Reading a Nanobody Interface, One Replacement at a Time

Target, a DUF7740 domain-containing protein from Caudoviricetes, the tailed phages: MKMQPEIHPMEEYIDALVTCEIAMLMARKHKEPVDKAVSLCALAQSAKCKDQRNANLFLRVAMCDFPAAMVYHFRTMLDEEISRI

Starting nanobody, the first parent sequence: EVQLVESGGGLVQAGGSLRLSCAASGSIFIIMAMGWYRQAPGKQRVVVASILFSGLLVYSNSVKGRFTISRDNAKNTVYLQMNSLKPEDTAVYYCWLTQINREKYWGQGTQVTVSS

A model of the two together, with the target as the first chain:
Amino acid sequence: MKMQPEIHPMEEYIDALVTCEIAMLMARKHKEPVDKAVSLCALAQSAKCKDQRNANLFLRVAMCDFPAAMVYHFRTMLDEEISRI
Amino acid sequence: EVQLVESGGGLVQAGGSLRLSCAASGSIFIIMAMGWYRQAPGKQRVVVASILFSGLLVYSNSVKGRFTISRDNAKNTVYLQMNSLKPEDTAVYYCWLTQINREKYWGQGTQVTVSS
């Protein structure tokens, strides 16, 4: 059950640390600077999404070793989702 | 879904010790953090202690030096060793975890009561 009152500063601190550790995992997976940039951008978009389904899509892009190929795949999936609205 | 089961709470005299356990089961992918928060009647919840994926430990100032958080990754279980307990530690203690997709889960809580 998710009943969350306002976020306390310690909770924000923990959330920031989790975000940093995820980003470090993504940065270590990629060898090329452009792939690191795409992965970190996708991670940032995942963190901004209010809709959990969209957040999970961005996270899947961030977790892949082949961001260019997955960026293409990701754009196709997003276009399909948008066309259904 | 992820289920969290807390155990180890109870009534203890000031100066005593308790050890809390929390086991996670269900749809577990990659746990990025596990920890404990507590909520006393009429107060807002506060974070007590956390252990992150890297092993980084975070404690609130009120429990540093008295409480120790640890985990057993094979069992997806987190522990809170509570020593030198004070009446102000009286609260319901909730286990929580965050997965890599940032979904958060928490249990139903376990009561800790410290009498003077």

Structures and outcomes here are all computed; the labels reflect predicted interface quality, not measured affinity, and whether any design really binds is unknown. Residues are numbered sequentially along each chain, so nanobody positions may differ from antibody schemes.

The modelled site on the target is mostly helical. It offers a nonpolar surface that includes Ile14, Leu17, Val18, Ile22 and Leu25, with acidic Glu11, Asp15 and Glu21 among these residues. On the nanobody, Met32 (CDR1), Leu52, Phe53, Leu56 and Val58 (CDR2) and Trp96 and Ile100 (CDR3) meet the nonpolar part. Framework Arg45 and CDR3 Lys104 form salt bridges with the target's Glu11 and Asp15. The backbones of Phe53 and Ser54 hydrogen-bond to the target's Glu21, and Ser54 makes a further hydrogen bond to it.

Each mutant below is compared with the parent sequence of the moment. One predicted to be advantageous becomes the new parent sequence; otherwise the parent sequence stays as it is.

Mutant 1. What happens when Leu52→Arg in CDR2 is combined with Thr98→Ile in CDR3? In the parent sequence, Leu52 lies against the target's Leu17, Val18 and Glu21, while Thr98 only grazes Val18. Prediction: the pair is damaging. The model gives no reliable placement for either new side chain. A charged arginine probably suits the nonpolar neighbors of position 52 poorly, but the pair cannot show which replacement matters.

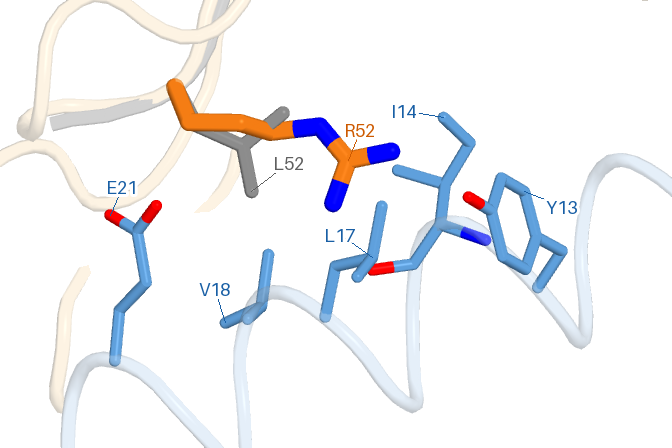
Leu52→Arg near the target's Tyr13, Ile14, Leu17, Val18 and Glu21, with the old side chain gray, the new one orange and target residues blue. Only one of the repeated predictions is pictured each time, with dashes for its possible hydrogen bonds; only those that persist from model to model count as bonds in the text.

Mutant 2. How does Met32→Phe in CDR1 compare? Met32 contacts the target's Val18, Glu21, Ile22 and Leu25. Prediction: the single replacement is harmful. The new contacts cannot be read with confidence. Both side chains are nonpolar, so the likelier problem is phenylalanine's bulkier, more rigid aromatic ring.

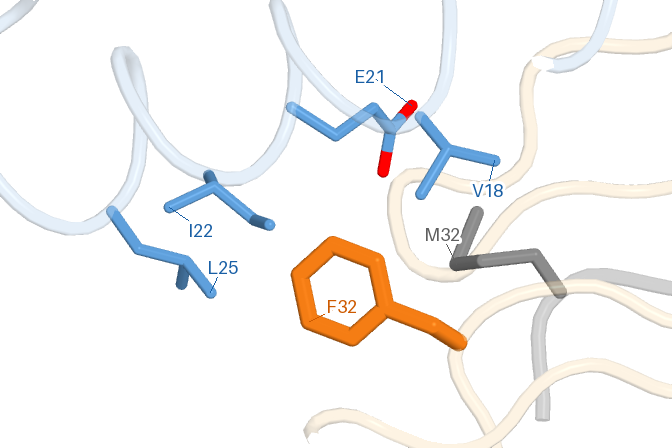
Met32→Phe beside the target's Val18, Glu21, Ile22 and Leu25.

Mutant 3. What does Arg102→Phe do in CDR3? Arg102 sits against the target's Ala47. Prediction: the replacement is tolerated, with little change either way, and is not carried forward. Phe102 now rests on the target's Ile22 instead, and the nanobody's Val47 gains contact with Ile14. The aromatic ring's nonpolar contact may simply offset what arginine loses.

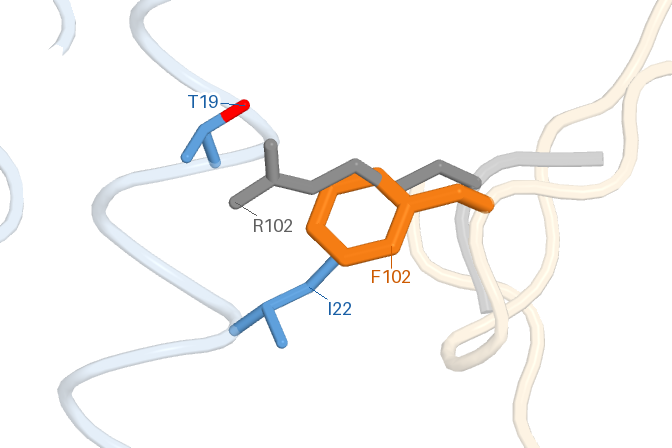
Arg102→Phe near the target's Thr19 and Ile22.

Mutant 4. What is the effect of two CDR2 replacements, Ser50→Arg and Phe53→Trp? Ser50 lightly touches the target's Ile14. Phe53 covers Leu25, and its backbone hydrogen-bonds to Glu21. Prediction: a loss. Neither new side chain has a dependable modelled position. Both are larger than the originals, so crowding is a possible cause, though the two effects cannot be separated.

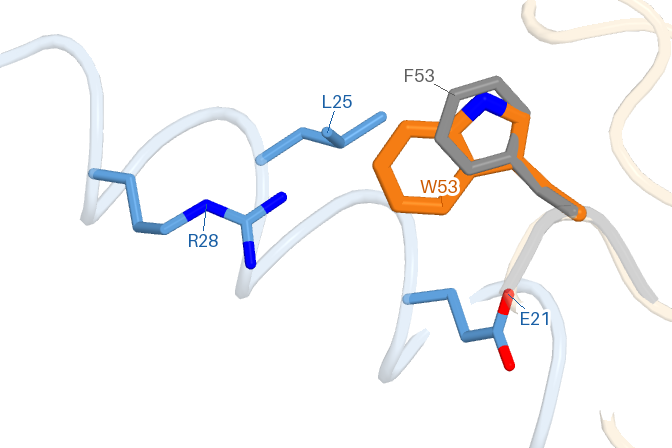
Phe53→Trp near the target's Glu21, Leu25 and Arg28.

Mutant 5. How does Leu52→Lys fare alone? The parent sequence still has Leu52 against the target's Leu17, Val18 and Glu21. Prediction: damaging. The lysine's contacts remain unresolved, but here the loss belongs to one replacement. Glu21 might seem to invite a positive charge; the likely cost is giving up a nonpolar side chain beside Leu17 and Val18.

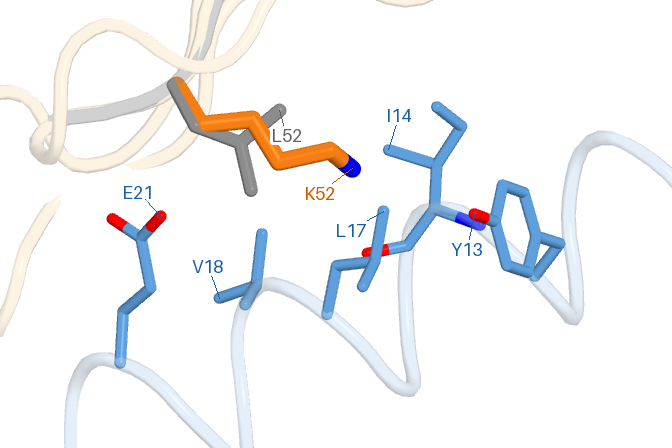
Leu52→Lys near the target's Tyr13, Ile14, Leu17, Val18 and Glu21.

Mutant 6. What if Leu52→Asp is joined by Arg102→Lys? Leu52 has the nonpolar contacts just described, and Arg102 lies on the target's Ala47. Prediction: the pair is harmful. No trustworthy contacts emerge for either residue. Aspartate is both polar and negatively charged, a doubtful match for Leu17, Val18 and acidic Glu21, but the lysine's share is unknown.

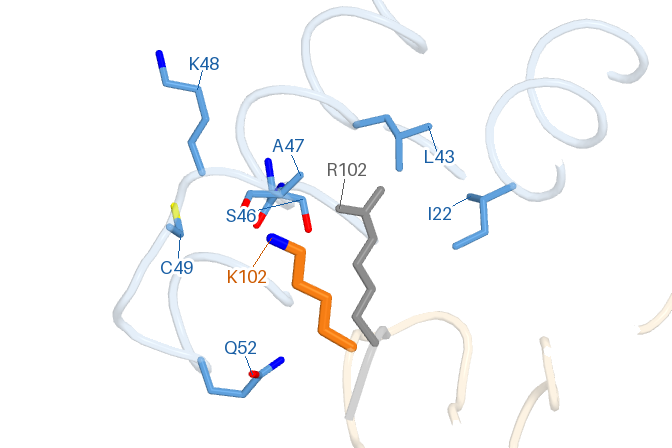
Arg102→Lys among target residues including Ile22, Ala47, Lys48 and Gln52.

Mutant 7. What follows from Ser50→Lys with Leu56→Met, both in CDR2? Ser50 grazes the target's Ile14, and Leu56 rests on Leu17. Prediction: a loss relative to the parent sequence. The model leaves both new side chains uncertain. Lysine brings size and charge close to nonpolar Ile14, which may be unfavorable, but methionine could also contribute.

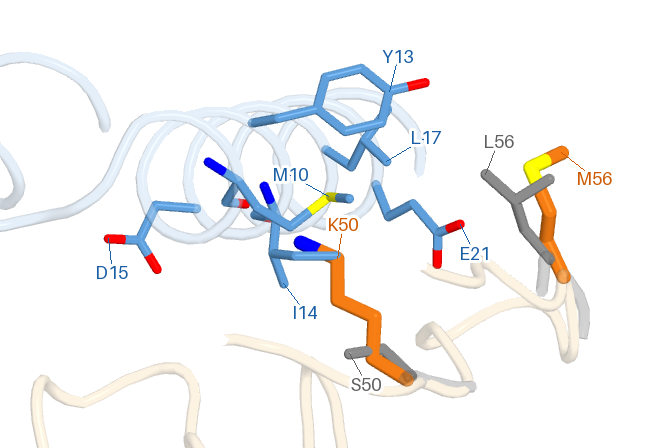
Leu56→Met and Ser50→Lys near target residues including Met10, Ile14, Leu17 and Glu21.

Mutant 8. What do the CDR3 replacements Glu103→Asp and Lys104→Leu do together? Glu103 contacts the target's Gln52, and Lys104 forms a salt bridge with Asp15. Prediction: damaging. The replacements' own contacts are not clear. Leucine carries no charge and cannot keep that salt bridge, a plausible reason for the loss, though Glu103→Asp is not tested separately.

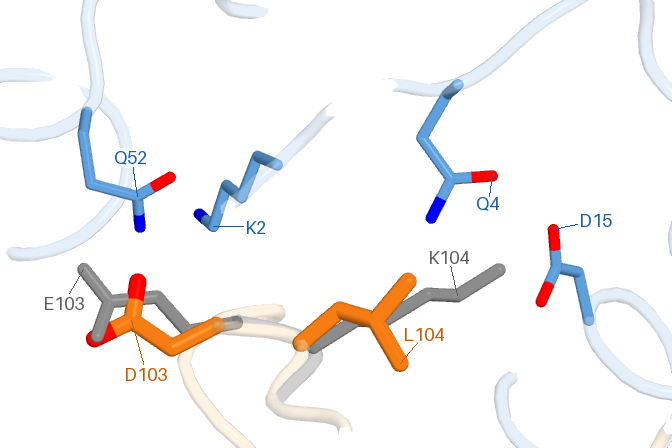
Lys104→Leu and Glu103→Asp near the target's Lys2, Gln4, Asp15 and Gln52.

Mutant 9. How do two histidines perform, as Met32→His in CDR1 and Leu56→His in CDR2? Met32 covers the target's Val18, Glu21, Ile22 and Leu25; Leu56 covers Leu17. Prediction: the pair is harmful. Neither histidine settles convincingly in the model. Histidine is more polar than the residues it replaces, which may weaken these largely nonpolar contacts, but the loss cannot be divided between them.

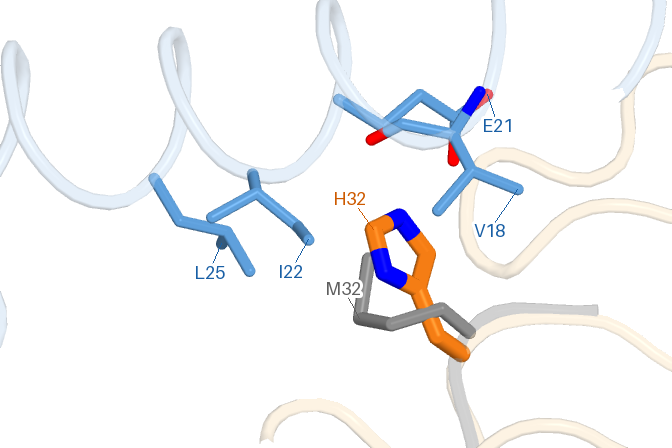
Met32→His beside the target's Val18, Glu21, Ile22 and Leu25.

Mutant 10. What changes with Tyr59→Trp in CDR2? Tyr59 makes only slight contact with the target's Met10. Prediction: the replacement is advantageous, and the mutant becomes the new parent sequence. Trp59 still makes only slight contact with Met10. The pose shifts: the nanobody's Val58 gains contact with Met10, while Leu52 loses Val18. These mixed changes do not clearly explain the gain.

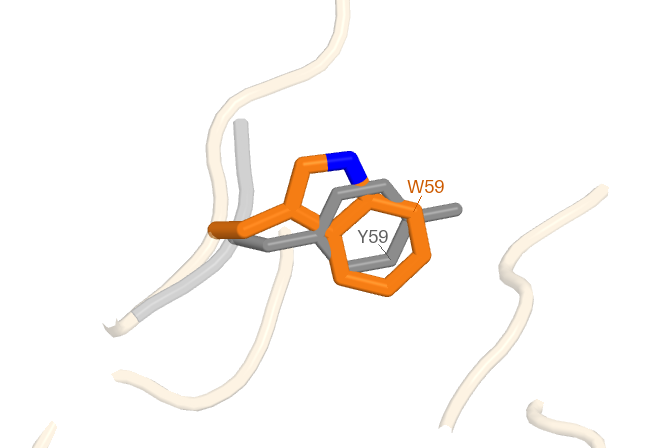
Tyr59→Trp, with no target residue close enough to be drawn.

Mutant 11. Starting from the Trp59 parent sequence, what do Ser54→Asn in CDR2 and Thr98→Ser in CDR3 do? Ser54 hydrogen-bonds to the target's Glu21 through its backbone and makes another hydrogen bond to the same residue. Thr98 lightly meets Val18. Prediction: a large loss. The new contacts are not reliably modelled. Asparagine is larger than serine and may disturb the Glu21 contacts, but Thr98→Ser is not ruled out as a contributor.

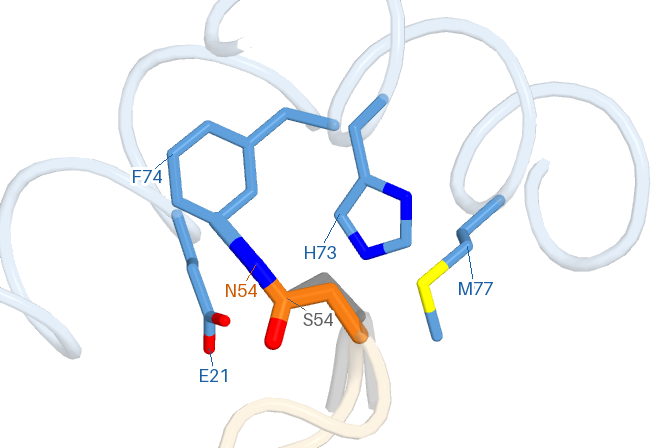
Ser54→Asn near the target's Glu21, His73, Phe74 and Met77.

Mutant 12. What does Leu56→Glu do by itself? Leu56 lies against the target's Leu17. Prediction: damaging. Glu56 loses that nonpolar contact and places a negative charge close to the target's Glu21. Repulsion between like charges is a probable reason.

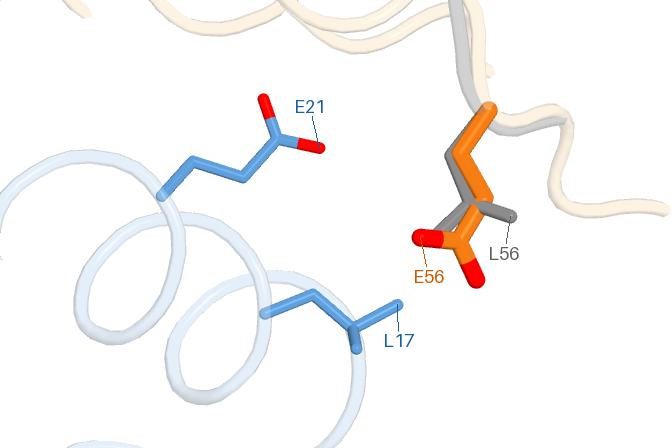
Leu56→Glu near the target's Leu17 and Glu21.

Mutant 13. How do Ser50→Pro and Leu52→Val behave together in CDR2? Ser50 touches the target's Ile14 lightly, while Leu52 now meets Leu17 and Glu21. Prediction: a large loss. The model offers no firm view of either replacement. Valine is smaller than leucine and may fill the site less well, but the proline could be just as important.

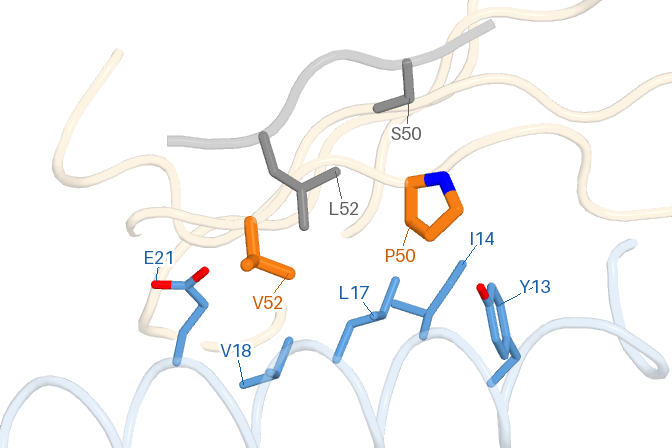
Leu52→Val and Ser50→Pro near the target's Tyr13, Ile14, Leu17, Val18 and Glu21.

Mutant 14. What is the result of Leu56→Phe with Val58→Thr? Leu56 rests on the target's Leu17; Val58 covers Met10, Tyr13 and Ile14. Prediction: the pair is harmless, about level with the parent sequence, which is retained. Phe56 keeps Leu17 and adds Tyr72, while Thr58 has only light contact with its three former partners. The pose shifts, and the nanobody's Met32 loses Leu25. The larger aromatic side chain may offset weaker contact from the more polar threonine.

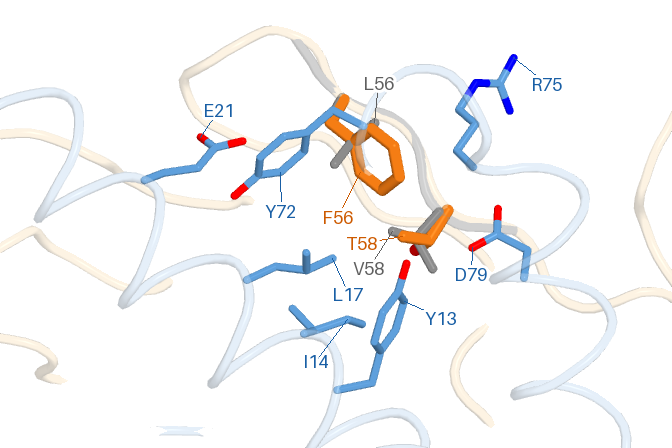
Leu56→Phe and Val58→Thr near target residues including Tyr13, Ile14, Leu17 and Tyr72.

Mutant 15. What happens when Thr98→Ile, seen earlier beside Leu52→Arg, is paired with Arg102→Glu? Thr98 grazes the target's Val18. In the current parent sequence, Arg102 hydrogen-bonds to Thr19 and contacts Ile22, but lies near positively charged Lys48. Prediction: the pair is helpful and gives a new parent sequence. Ile98 now makes fuller contact with Val18, and Glu102 keeps both Thr19 and Ile22, although Met32 loses Leu25. More nonpolar contact and relief of like charges both fit the gain, but their shares are unknown.

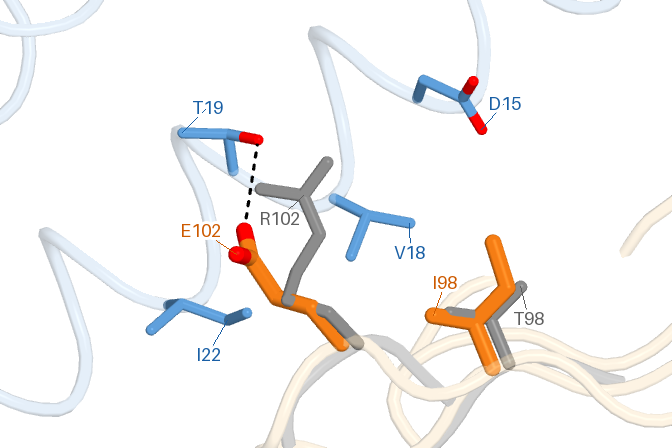
Arg102→Glu and Thr98→Ile near the target's Asp15, Val18, Thr19 and Ile22.

Mutant 16. What do Ala33→Val in CDR1 and Phe53→Arg in CDR2 do to this parent sequence? Ala33 brushes the target's Val18. Phe53 contacts Leu25, Leu78 and Glu81, and its backbone hydrogen-bonds to Glu21. Prediction: harmful. Val33 gains firmer contact with Val18, and Arg53 forms a salt bridge with Glu81. But Arg53 also lies near the target's Arg84, and Phe53's earlier contacts with Glu21, Leu25 and Leu78 are gone. The pose shifts, with Met32 regaining Leu25 and Arg45 making added contact with Glu11. The new salt bridge probably does not repay the lost nonpolar contact.

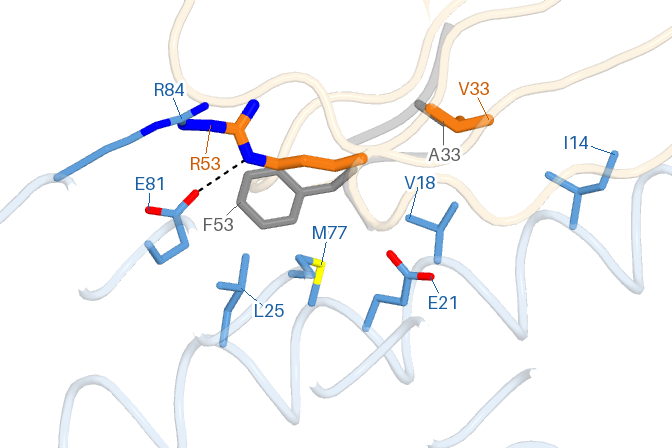
Phe53→Arg and Ala33→Val near target residues including Val18, Glu21, Leu25, Glu81 and Arg84.

Mutant 17. How does Leu52→Ile, a change of shape more than polarity, compare? Leu52 again contacts the target's Leu17, Val18 and Glu21. Prediction: damaging. Ile52 keeps Leu17 and Glu21 but loses Val18, while the nanobody's Met32 gains Leu25. Since the two side chains are similar in size and polarity, leucine's shape probably matters here.

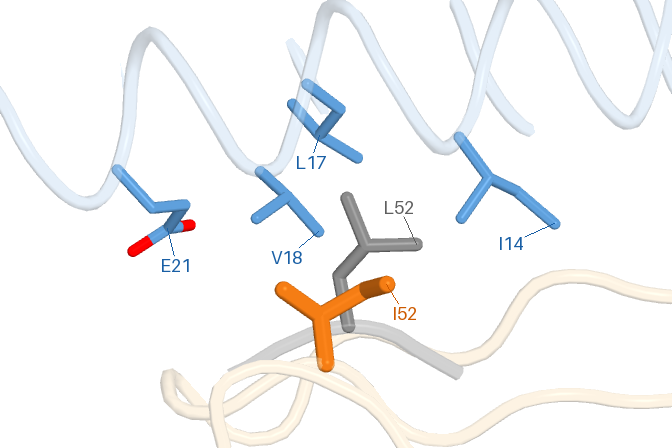
Leu52→Ile near the target's Ile14, Leu17, Val18 and Glu21.

Mutant 18. What is the combined effect of Leu56→Val in CDR2 and Ile100→Ser in CDR3? Leu56 covers the target's Leu17 and Phe74, and Ile100 covers Ile22 and Met26. Prediction: a loss. Val56 has only faint contact with Glu21 and Arg75, and Ser100 retains just a light touch on Ile22. Phe53 also loses its backbone hydrogen bond to Glu21, and Glu102 loses Ile22. Both new side chains are smaller, which probably leaves less contact, but the blame cannot be apportioned.

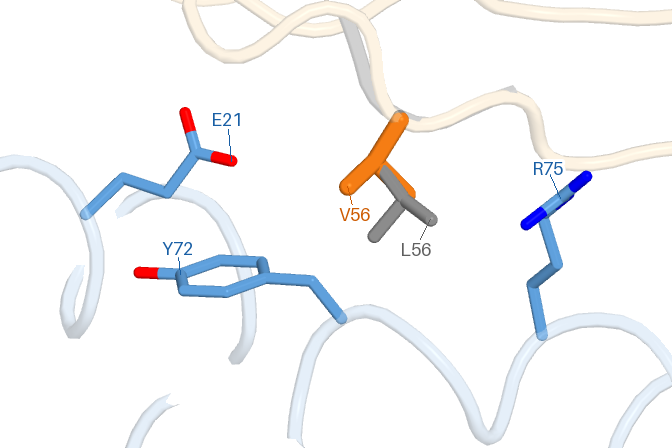
Leu56→Val near the target's Glu21, Tyr72 and Arg75.

Mutant 19. What do Ser50→Gly in CDR2 and Gln99→Asn in CDR3 change? Ser50 lightly touches the target's Ile14, while Gln99 has no lasting contact. Prediction: the pair is advantageous and is carried forward. Gly50 makes no lasting contact, and Asn99 only skims Ile22. Such small changes do not explain the gain, nor do they show which replacement supplies it.

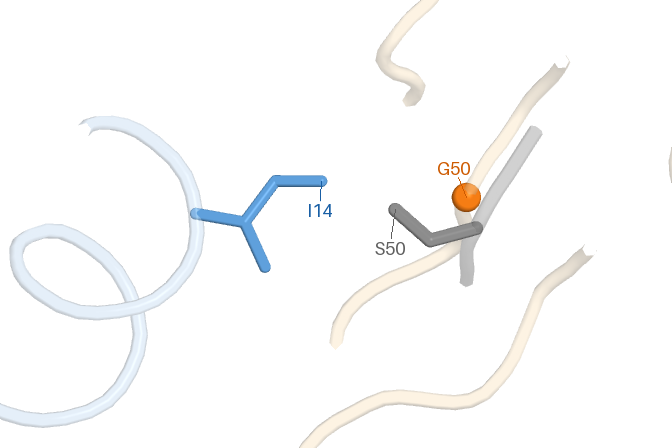
Ser50→Gly near the target's Ile14.

The last parent sequence is the overall best, with a large predicted gain over the starting nanobody and a modelled interface of moderate confidence. It carries Ser50→Gly, Tyr59→Trp, Thr98→Ile, Gln99→Asn and Arg102→Glu.

Final nanobody: EVQLVESGGGLVQAGGSLRLSCAASGSIFIIMAMGWYRQAPGKQRVVVAGILFSGLLVWSNSVKGRFTISRDNAKNTVYLQMNSLKPEDTAVYYCWLININEEKYWGQGTQVTVSS

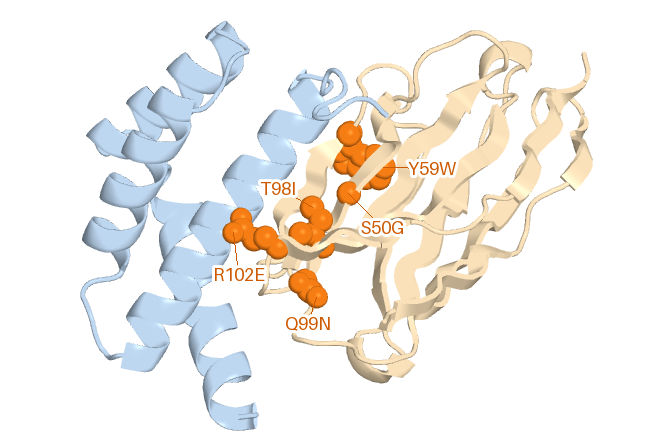
The whole final complex, with the target pale blue, the nanobody pale orange and side chains that differ from the start shown as orange spheres.

What does this target want from a binder? The predictions favor a closely matched nonpolar surface framed by a few polar and charged contacts. Position 52 gives the clearest lesson: leucine is favored, and lysine and isoleucine are each harmful alone. Arginine, aspartate and valine appear there only in losing pairs. At position 32, methionine is favored over phenylalanine, and histidine occurs in a losing pair.

Position 56 calls for a nonpolar side chain that reaches the target's Leu17. Glutamate there is harmful alone, near Glu21. Phenylalanine is tolerated alongside Val58→Thr, but methionine, histidine and valine all occur in losing pairs, so being nonpolar may not be enough. Phe53 and Ile100 also seem worth keeping, though their replacements were tested only in pairs.

Ser54 and the backbone of Phe53 hold the target's Glu21, while Arg45 and Lys104 meet Glu11 and Asp15. Keeping these contacts is sensible, but the evidence is limited: Ser54 and Lys104 change only within losing pairs, and Arg45 is never replaced.

Elsewhere there is more freedom. Tryptophan at position 59 helps on its own, for reasons the contacts leave open. Position 102 tolerates phenylalanine, and glutamate there belongs to a helpful pair with Ile98. Position 50 may prefer a small residue: glycine occurs in a helpful pair, whereas arginine, lysine and proline occur in losing ones. Overall, the predictions favor preserving the nonpolar center, avoiding negative charge near Glu21, and testing paired replacements singly before assigning credit.